# Mutational analysis of a nanobody against a DUF6265 domain-containing protein

The target is a DUF6265 domain-containing protein from unclassified Ignavibacteria.

Target sequence: MKVIVLLTLSLLNILMNAQTDIKNFDMRSFHYLEGKWIIEGSDKNIHEEWKKENETLLTSVSFYVKNGDTTNTETISLEKIGDDIFYIPIVEHNQGHVRFKLTSLIENKAVFENPGHDFPTKIVYEKINNDSLNASIEGMIKGKLKVIDYPFRRVK

Starting nanobody (VHH), numbered sequentially: QVQLQESGGGLVQPGGSLRLSCAASGSIFNFFFMGWYRQAPGKQRELVAAITSGGSTDYADSVKGRFTISRDNAKNTVYLQMNSLKPEDTAVYYCTAGGLKGWFAYWGQGTQVTVSS

A model of the two together, with the target as the first chain:
Amino acid sequence: MKVIVLLTLSLLNILMNAQTDIKNFDMRSFHYLEGKWIIEGSDKNIHEEWKKENETLLTSVSFYVKNGDTTNTETISLEKIGDDIFYIPIVEHNQGHVRFKLTSLIENKAVFENPGHDFPTKIVYEKINNDSLNASIEGMIKGKLKVIDYPFRRVK
Amino acid sequence: QVQLQESGGGLVQPGGSLRLSCAASGSIFNFFFMGWYRQAPGKQRELVAAITSGGSTDYADSVKGRFTISRDNAKNTVYLQMNSLKPEDTAVYYCTAGGLKGWFAYWGQGTQVTVSS
């Protein structure tokens, strides 16, 4: 909770101290994602596999495995477009892509937002260490805040 | 390109039934999430029913016991069986589908349901 307030206060402090770096986001902060990640469940395993395509683009596929059968669930692009970094699930509705803009990257926690989206409005990737991350989605459903966590670990 | 196509809407008397269908084309994978939203004139759209690839379901309180969502993963199709329809169910019904984290990523064009009193 205080992080958002501290971020806005931190921005004010940067202006007061003349230390502002207006180009704060670097794709290299996301290079750790490359590789294979898993959540082991009692019924099925959830996988997310990231690939660095080039200096401005990482892509991933998500899928689950149950009884040896693989079901793909999501394809994702993490892409630098101009000065901004976007988290883009592949979307064909209304001839446009639904995308989430990186708005914060502090202490290994990246926050991507789209306040106009029904759900989620926020996607978060937090690097715990080189072999663990927590991805989460959040937003309002039926007037209540809903948060869903995806605690991935790296597959060796 | 992924496309969602709804069918089964129409005009029905109060107490009647309709079955909506939504087929997804252009995708080589099953959606984790499929569901139905509706929007009545002058109102914000609302989630009606949702179903995961594993069969877990959720419903708006206003439709519980009257509506049943189901899906056929082999056909990439979601269904909404609507029973005991009321005039307040009148709306455009939209099919939606998405991935594990990108819920509601794809939307259909909508199908009109009118419950005439």

All structures are computed models, and all binding outcomes are predictions drawn from them rather than measurements.

## F29D + L100N

The F29D + L100N mutant is predicted to bind worse than the starting design, which remains the incumbent. Originally, binder F29 in CDR1 rests on target N72, while L100 in CDR3 meets target Y150 through packing and a backbone hydrogen bond. The mutant cannot be placed reliably. Lost hydrophobic contact at either position is a plausible cause.

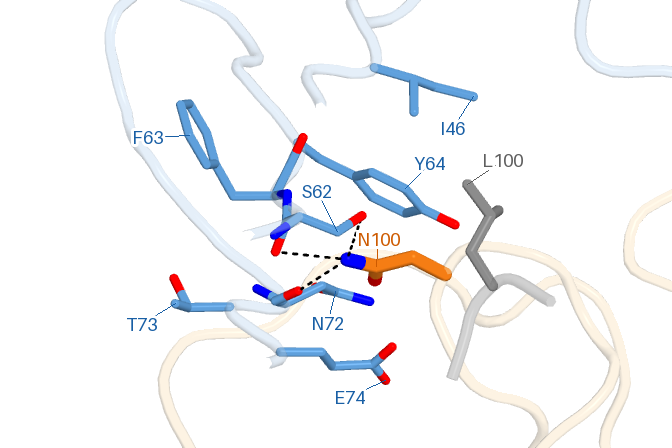
L100N near target I46, Y64 and E74, with the old side chain gray, the new one orange and target residues blue. These views use one predicted model apiece and draw its polar contacts as dashes; a bond that most other predictions lack is treated as absent in the text.

## G102A

The G102A mutant is expected to associate more readily than the incumbent and replaces it. This CDR3 position keeps its backbone hydrogen bond to target E74 and now also touches target P89. The added methyl group probably fills a small nonpolar space, outweighing a lost hydrogen bond between binder S53 and target Y64.

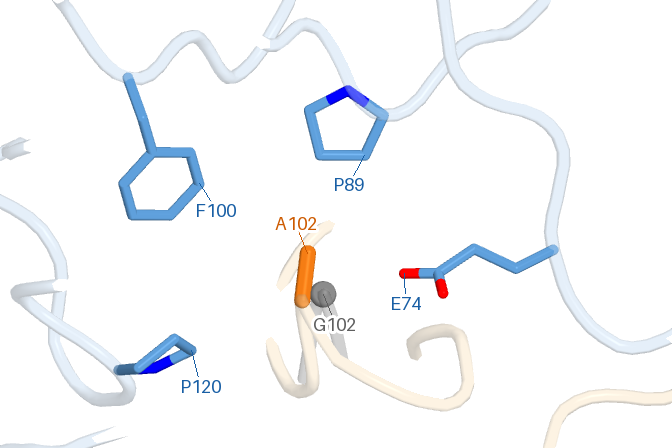
G102A among target E74, P89, F100 and P120.

## S53R + L100K

Incorporating S53R + L100K boosts predicted affinity, and both mutations are kept. In CDR2, R53 only grazes the target, as serine did. K100 preserves leucine's contacts with target Y150, reaches target I46 and adds a backbone hydrogen bond to target E74, although binder K101 loses its bonds to E74. Binder V2, G26 and S27 also engage the target loop at E92 and H93. Lysine's long aliphatic stem may suit this site, but neither mutation is tested alone.

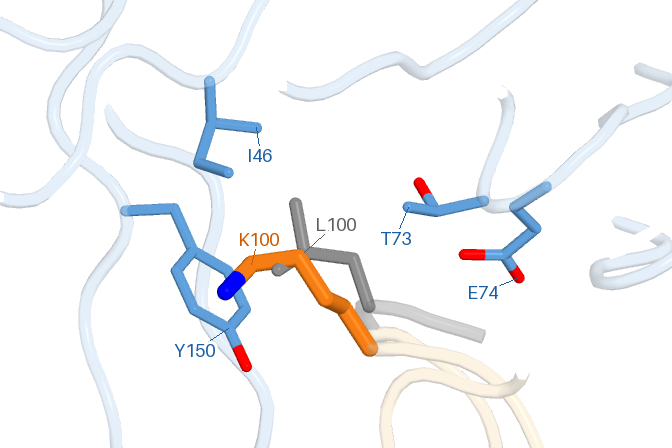
L100K beside target I46, T73, E74 and Y150.

## S27K + N30S

With S27K + N30S, modeled recognition of the target deteriorates, so the incumbent stands. In CDR1, S27 hydrogen-bonds to target E92, whereas K27 finds no lasting partner despite its complementary charge. S30 only skims target T71, against which N30 was packed. Backbone bonds from binder G26 and I28 to target H93 and E92 also disappear, suggesting that CDR1 loosens.

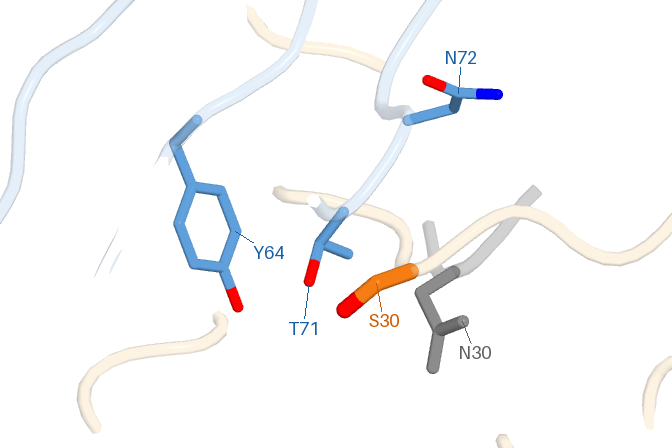
N30S near target Y64, T71 and N72.

## S27D + Y106R

Against the incumbent, the predicted hold of S27D + Y106R is far looser, and the pair is discarded. Both original residues hydrogen-bond to target E92, and Y106 in CDR3 also lies against target I90 and H97. No dependable complex emerges. Aspartate may repel E92, and arginine may be a poor substitute for the ring.

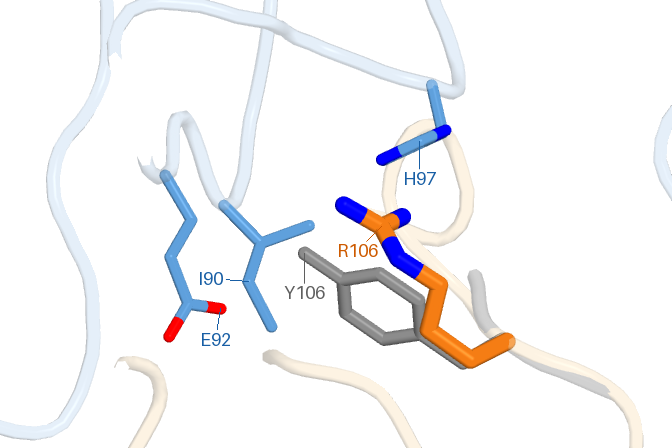
Y106R laid onto the earlier design's pose, with target I90, E92 and H97.

## Y59G

Once Y59G is in the sequence, computed affinity is about unchanged, and the incumbent keeps tyrosine. This CDR2 position bonds to target K142 through its backbone, which glycine also does. That probably explains why the ring is dispensable.

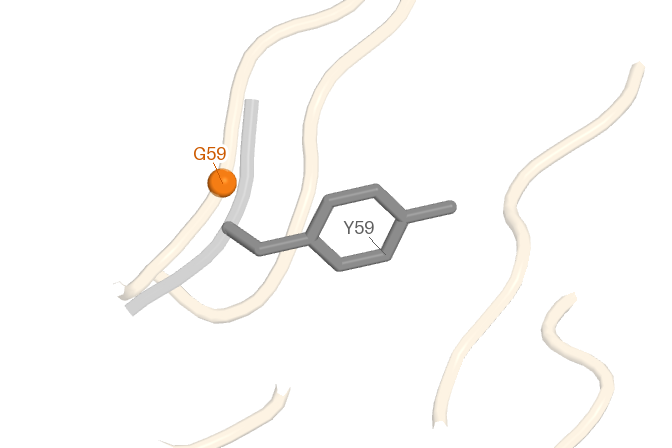
Y59G, with no target residue close enough to be drawn.

## F29H + Y59F

The F29H + Y59F mutant is predicted to bind worse and is dropped. In the incumbent, F29 is nestled between target N72–T75 and I90–E92, but the more polar H29 makes no stable contact, and neighboring CDR1 contacts fall away. F59 retains the backbone bond to target K142, making position 29 the likelier cause.

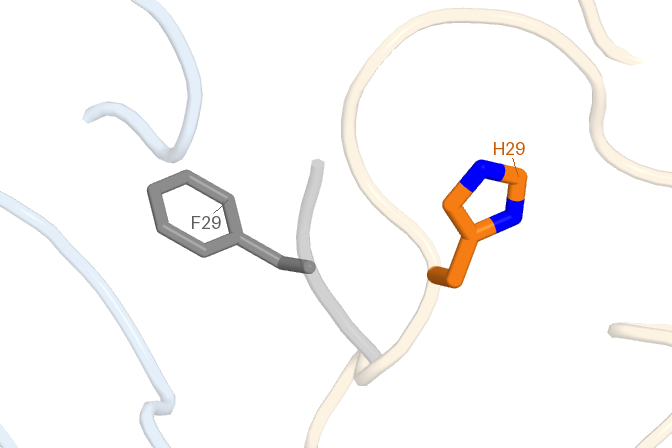
F29H with the old binder laid onto the new pose and no target residue close enough to be drawn.

## K100V + F104W

The K100V + F104W mutant is expected to associate far less readily than the incumbent and is not adopted. V100 keeps the same target partners as lysine. Also in CDR3, F104 contacts target D118 and F119, while the bulkier W104 retains only F119. CDR1 loses backbone bonds to target E92 and H93, though binder K101 gains contacts. The local changes do not explain so large a decline.

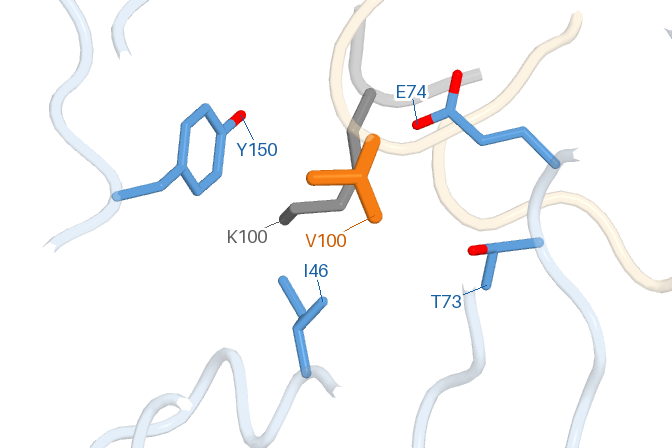
K100V beside target I46, T73, E74 and Y150.

## Y106M

Incorporating Y106M reduces predicted affinity, so tyrosine stays. Methionine sustains neither the packing against target I90 and H97 nor the hydrogen bond to target E92. This single mutation suggests that hydrophobicity is insufficient here, and that the site prefers a flat ring with a hydrogen-bonding group.

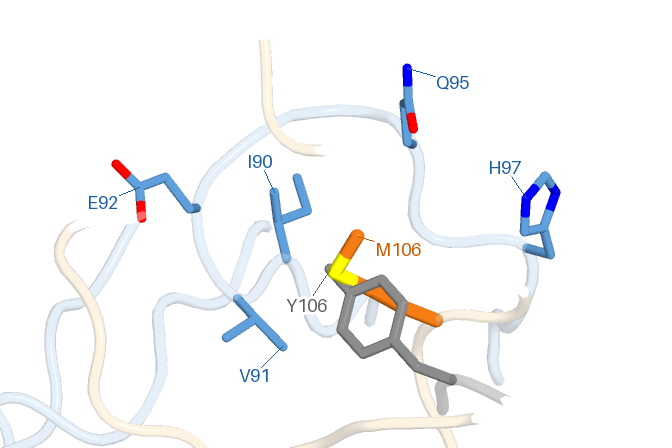
Y106M near target I90, V91, E92, Q95 and H97.

## F104N

With F104N, modeled recognition improves, and the mutant becomes the incumbent. Phenylalanine lay against target D118 and F119. Asparagine keeps the D118 contact and hydrogen-bonds to the F119 backbone, while binder A105 and W107 settle against target I90 and D118, respectively. A small amide appears to match this loop's polar backbone better than an aromatic ring does.

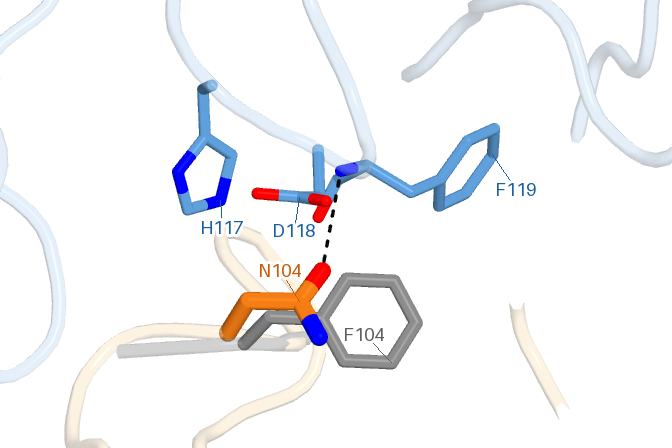
F104N beside target H117, D118 and F119.

## S27Y + W103F

Against the incumbent, S27Y + W103F has a firmer predicted hold, and both mutations carry forward. In CDR3, F103 preserves the backbone bond to target F119 and the packing with target F119 and I148, while exchanging target K146 for I137. Y27 gives up serine's hydrogen bond and merely brushes target E92, and binder F29 loses part of its packing. The smaller ring at 103 may fit the hydrophobic patch better, but its contribution is not isolated.

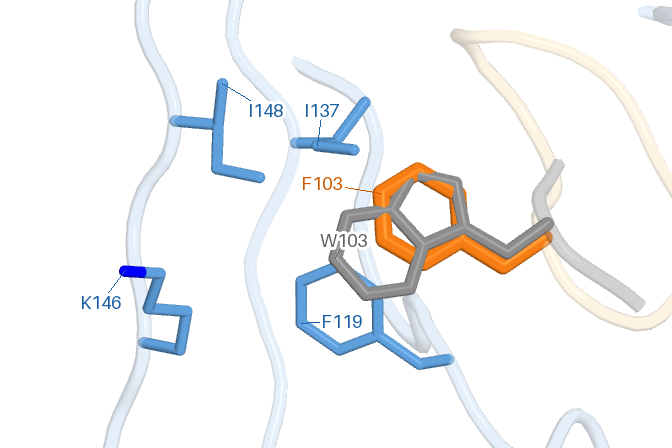
W103F among target F119, I137, K146 and I148.

## F31W + G99A

Once F31W + G99A is introduced, computed affinity is far lower, and the incumbent stands. In CDR1, W31 largely loses the contact that F31 made with target I90. In CDR3, A99 presses on target E74 and I90, which glycine scarcely reached. The added bulk may displace CDR1, whose backbone bonds to target E92 and H93 disappear.

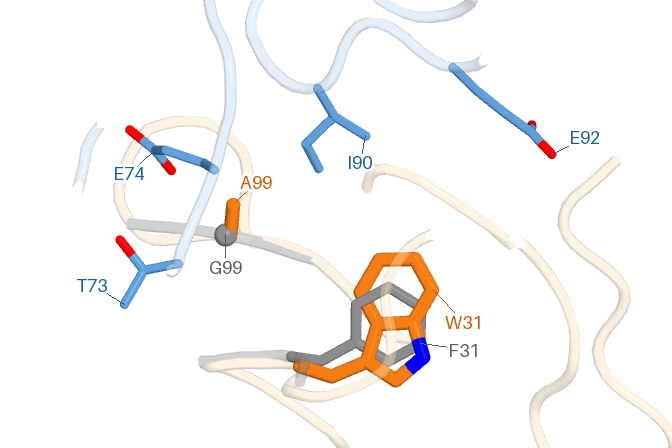
G99A and F31W near target T73, E74, I90 and E92.

## I28L + Y106D

The I28L + Y106D mutant is predicted to bind far worse and is discarded. In the incumbent's CDR1, I28 contacts target E92 and H93, while Y106 lies against target I90 and H97 and hydrogen-bonds to the I90 backbone. The mutant has no trustworthy binding geometry. Replacing the ring with a short acid near target E92 is a likely penalty, though leucine's different branching may contribute.

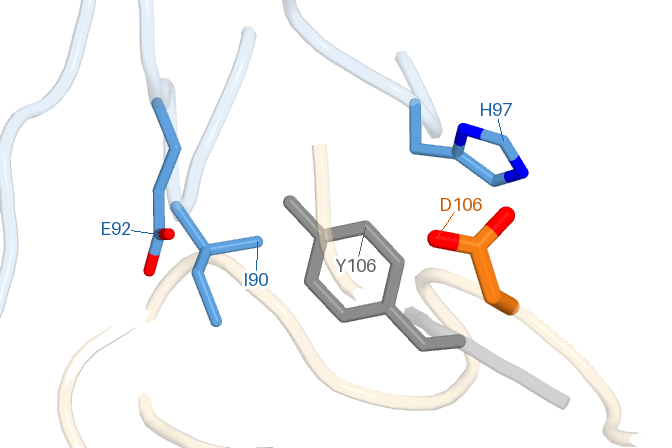
Y106D laid onto the earlier design's pose, with target I90, E92 and H97.

## F29T

The F29T mutant is expected to associate far less readily, so phenylalanine is retained. F29 covers the target strand at N72, T73 and E74, and with threonine the binder's placement becomes uncertain. A short polar side chain probably cannot cover that surface, in line with the mutants containing F29D and F29H.

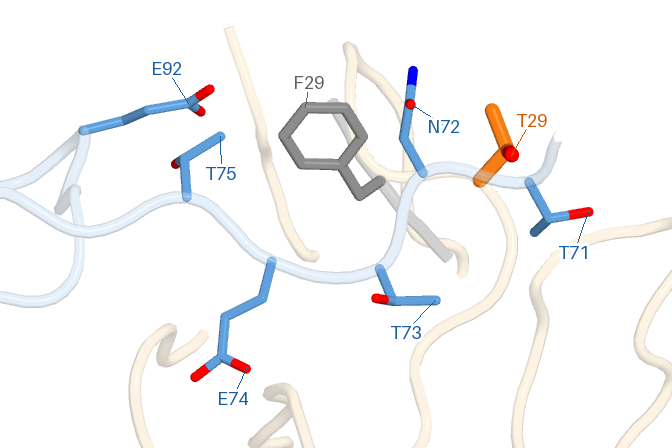
F29T near target T71, N72, T73, E74, T75 and E92.

## Y27M + F31L

Incorporating Y27M + F31L sharply reduces predicted affinity, and neither mutation is kept. The pair removes two CDR1 rings: Y27, at the fringe of target E92, and F31, seated on target I90. No reliable complex results. The rings may support packing or loop shape, but their roles cannot be separated.

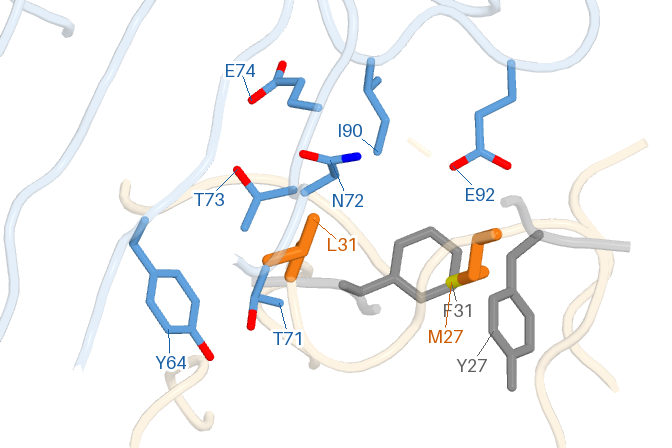
F31L and Y27M laid onto the earlier design's pose, with target residues including T73, E74, I90 and E92.

## Y59F + Y106K

With Y59F + Y106K, modeled recognition deteriorates greatly, leaving the incumbent in place. The mutant's orientation on the target is unresolved. Position 59 bonds to target K142 through its backbone and tolerated glycine, so the likelier cause is removal of the Y106 ring from target I90 and H97.

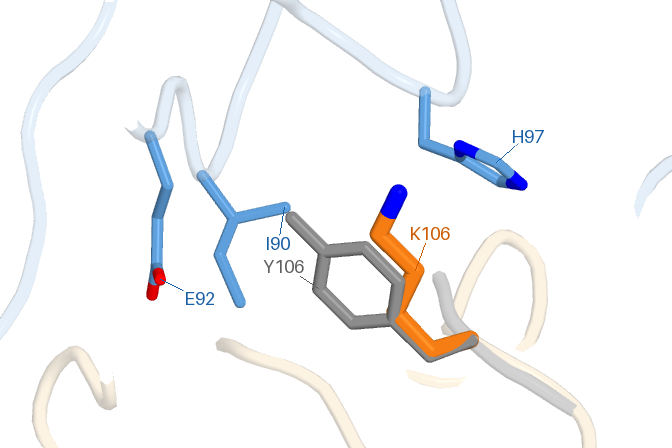
Y106K laid onto the earlier design's pose, with target I90, E92 and H97.

## F103I

Against the incumbent, the predicted hold of F103I is far looser, and phenylalanine stays. F103 sits against target F119, I137 and I148, whereas the isoleucine mutant yields no credible arrangement. Isoleucine is also hydrophobic, so the patch seems to need the reach and flat face of an aromatic ring.

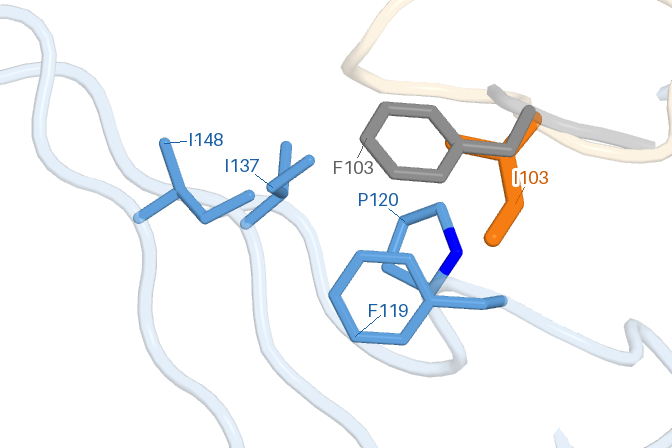
F103I laid onto the earlier design's pose, with target F119, P120, I137 and I148.

## Final design and target preferences

The best design carries S27Y + S53R + L100K + G102A + W103F + F104N. It is predicted to bind far better than the starting design, and its interface is modeled with confidence.

Final sequence: QVQLQESGGGLVQPGGSLRLSCAASGYIFNFFFMGWYRQAPGKQRELVAAITRGGSTDYADSVKGRFTISRDNAKNTVYLQMNSLKPEDTAVYYCTAGGKKAFNAYWGQGTQVTVSS

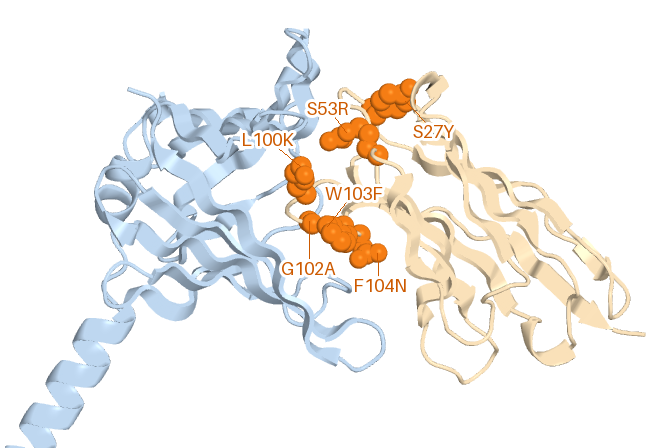
The final complex, with the target pale blue, the binder pale orange and side chains that differ from the start as orange spheres.

The predictions favor a binder with three aromatic anchors: F29 on the target's N72–E74 strand, F103 against target F119, I137 and I148, and Y106 against target I90 and H97. They also favor a small nonpolar A102 beside target P89 and a hydrogen-bonding N104 at the target's F119 backbone. Lysine at 100, phenylalanine at 31 and glycine at 99 appear worth keeping, though that evidence comes only from paired mutations.

In the final model, binder R45, D58 and K101 form salt bridges with target D118, K142 and E48, respectively, but no mutant tests them. Backbone bonds from binder G26 and I28 hold target H93 and E92, and they are lost in several mutants with weaker predicted binding. The side chain at binder position 59 seems to matter little.

The predictions disfavor smaller polar residues at binder position 29, nonaromatic replacements at 103 or 106, and added bulk at 31 and 99 together, as well as the pairs K100V + F104W, S27K + N30S and Y27M + F31L.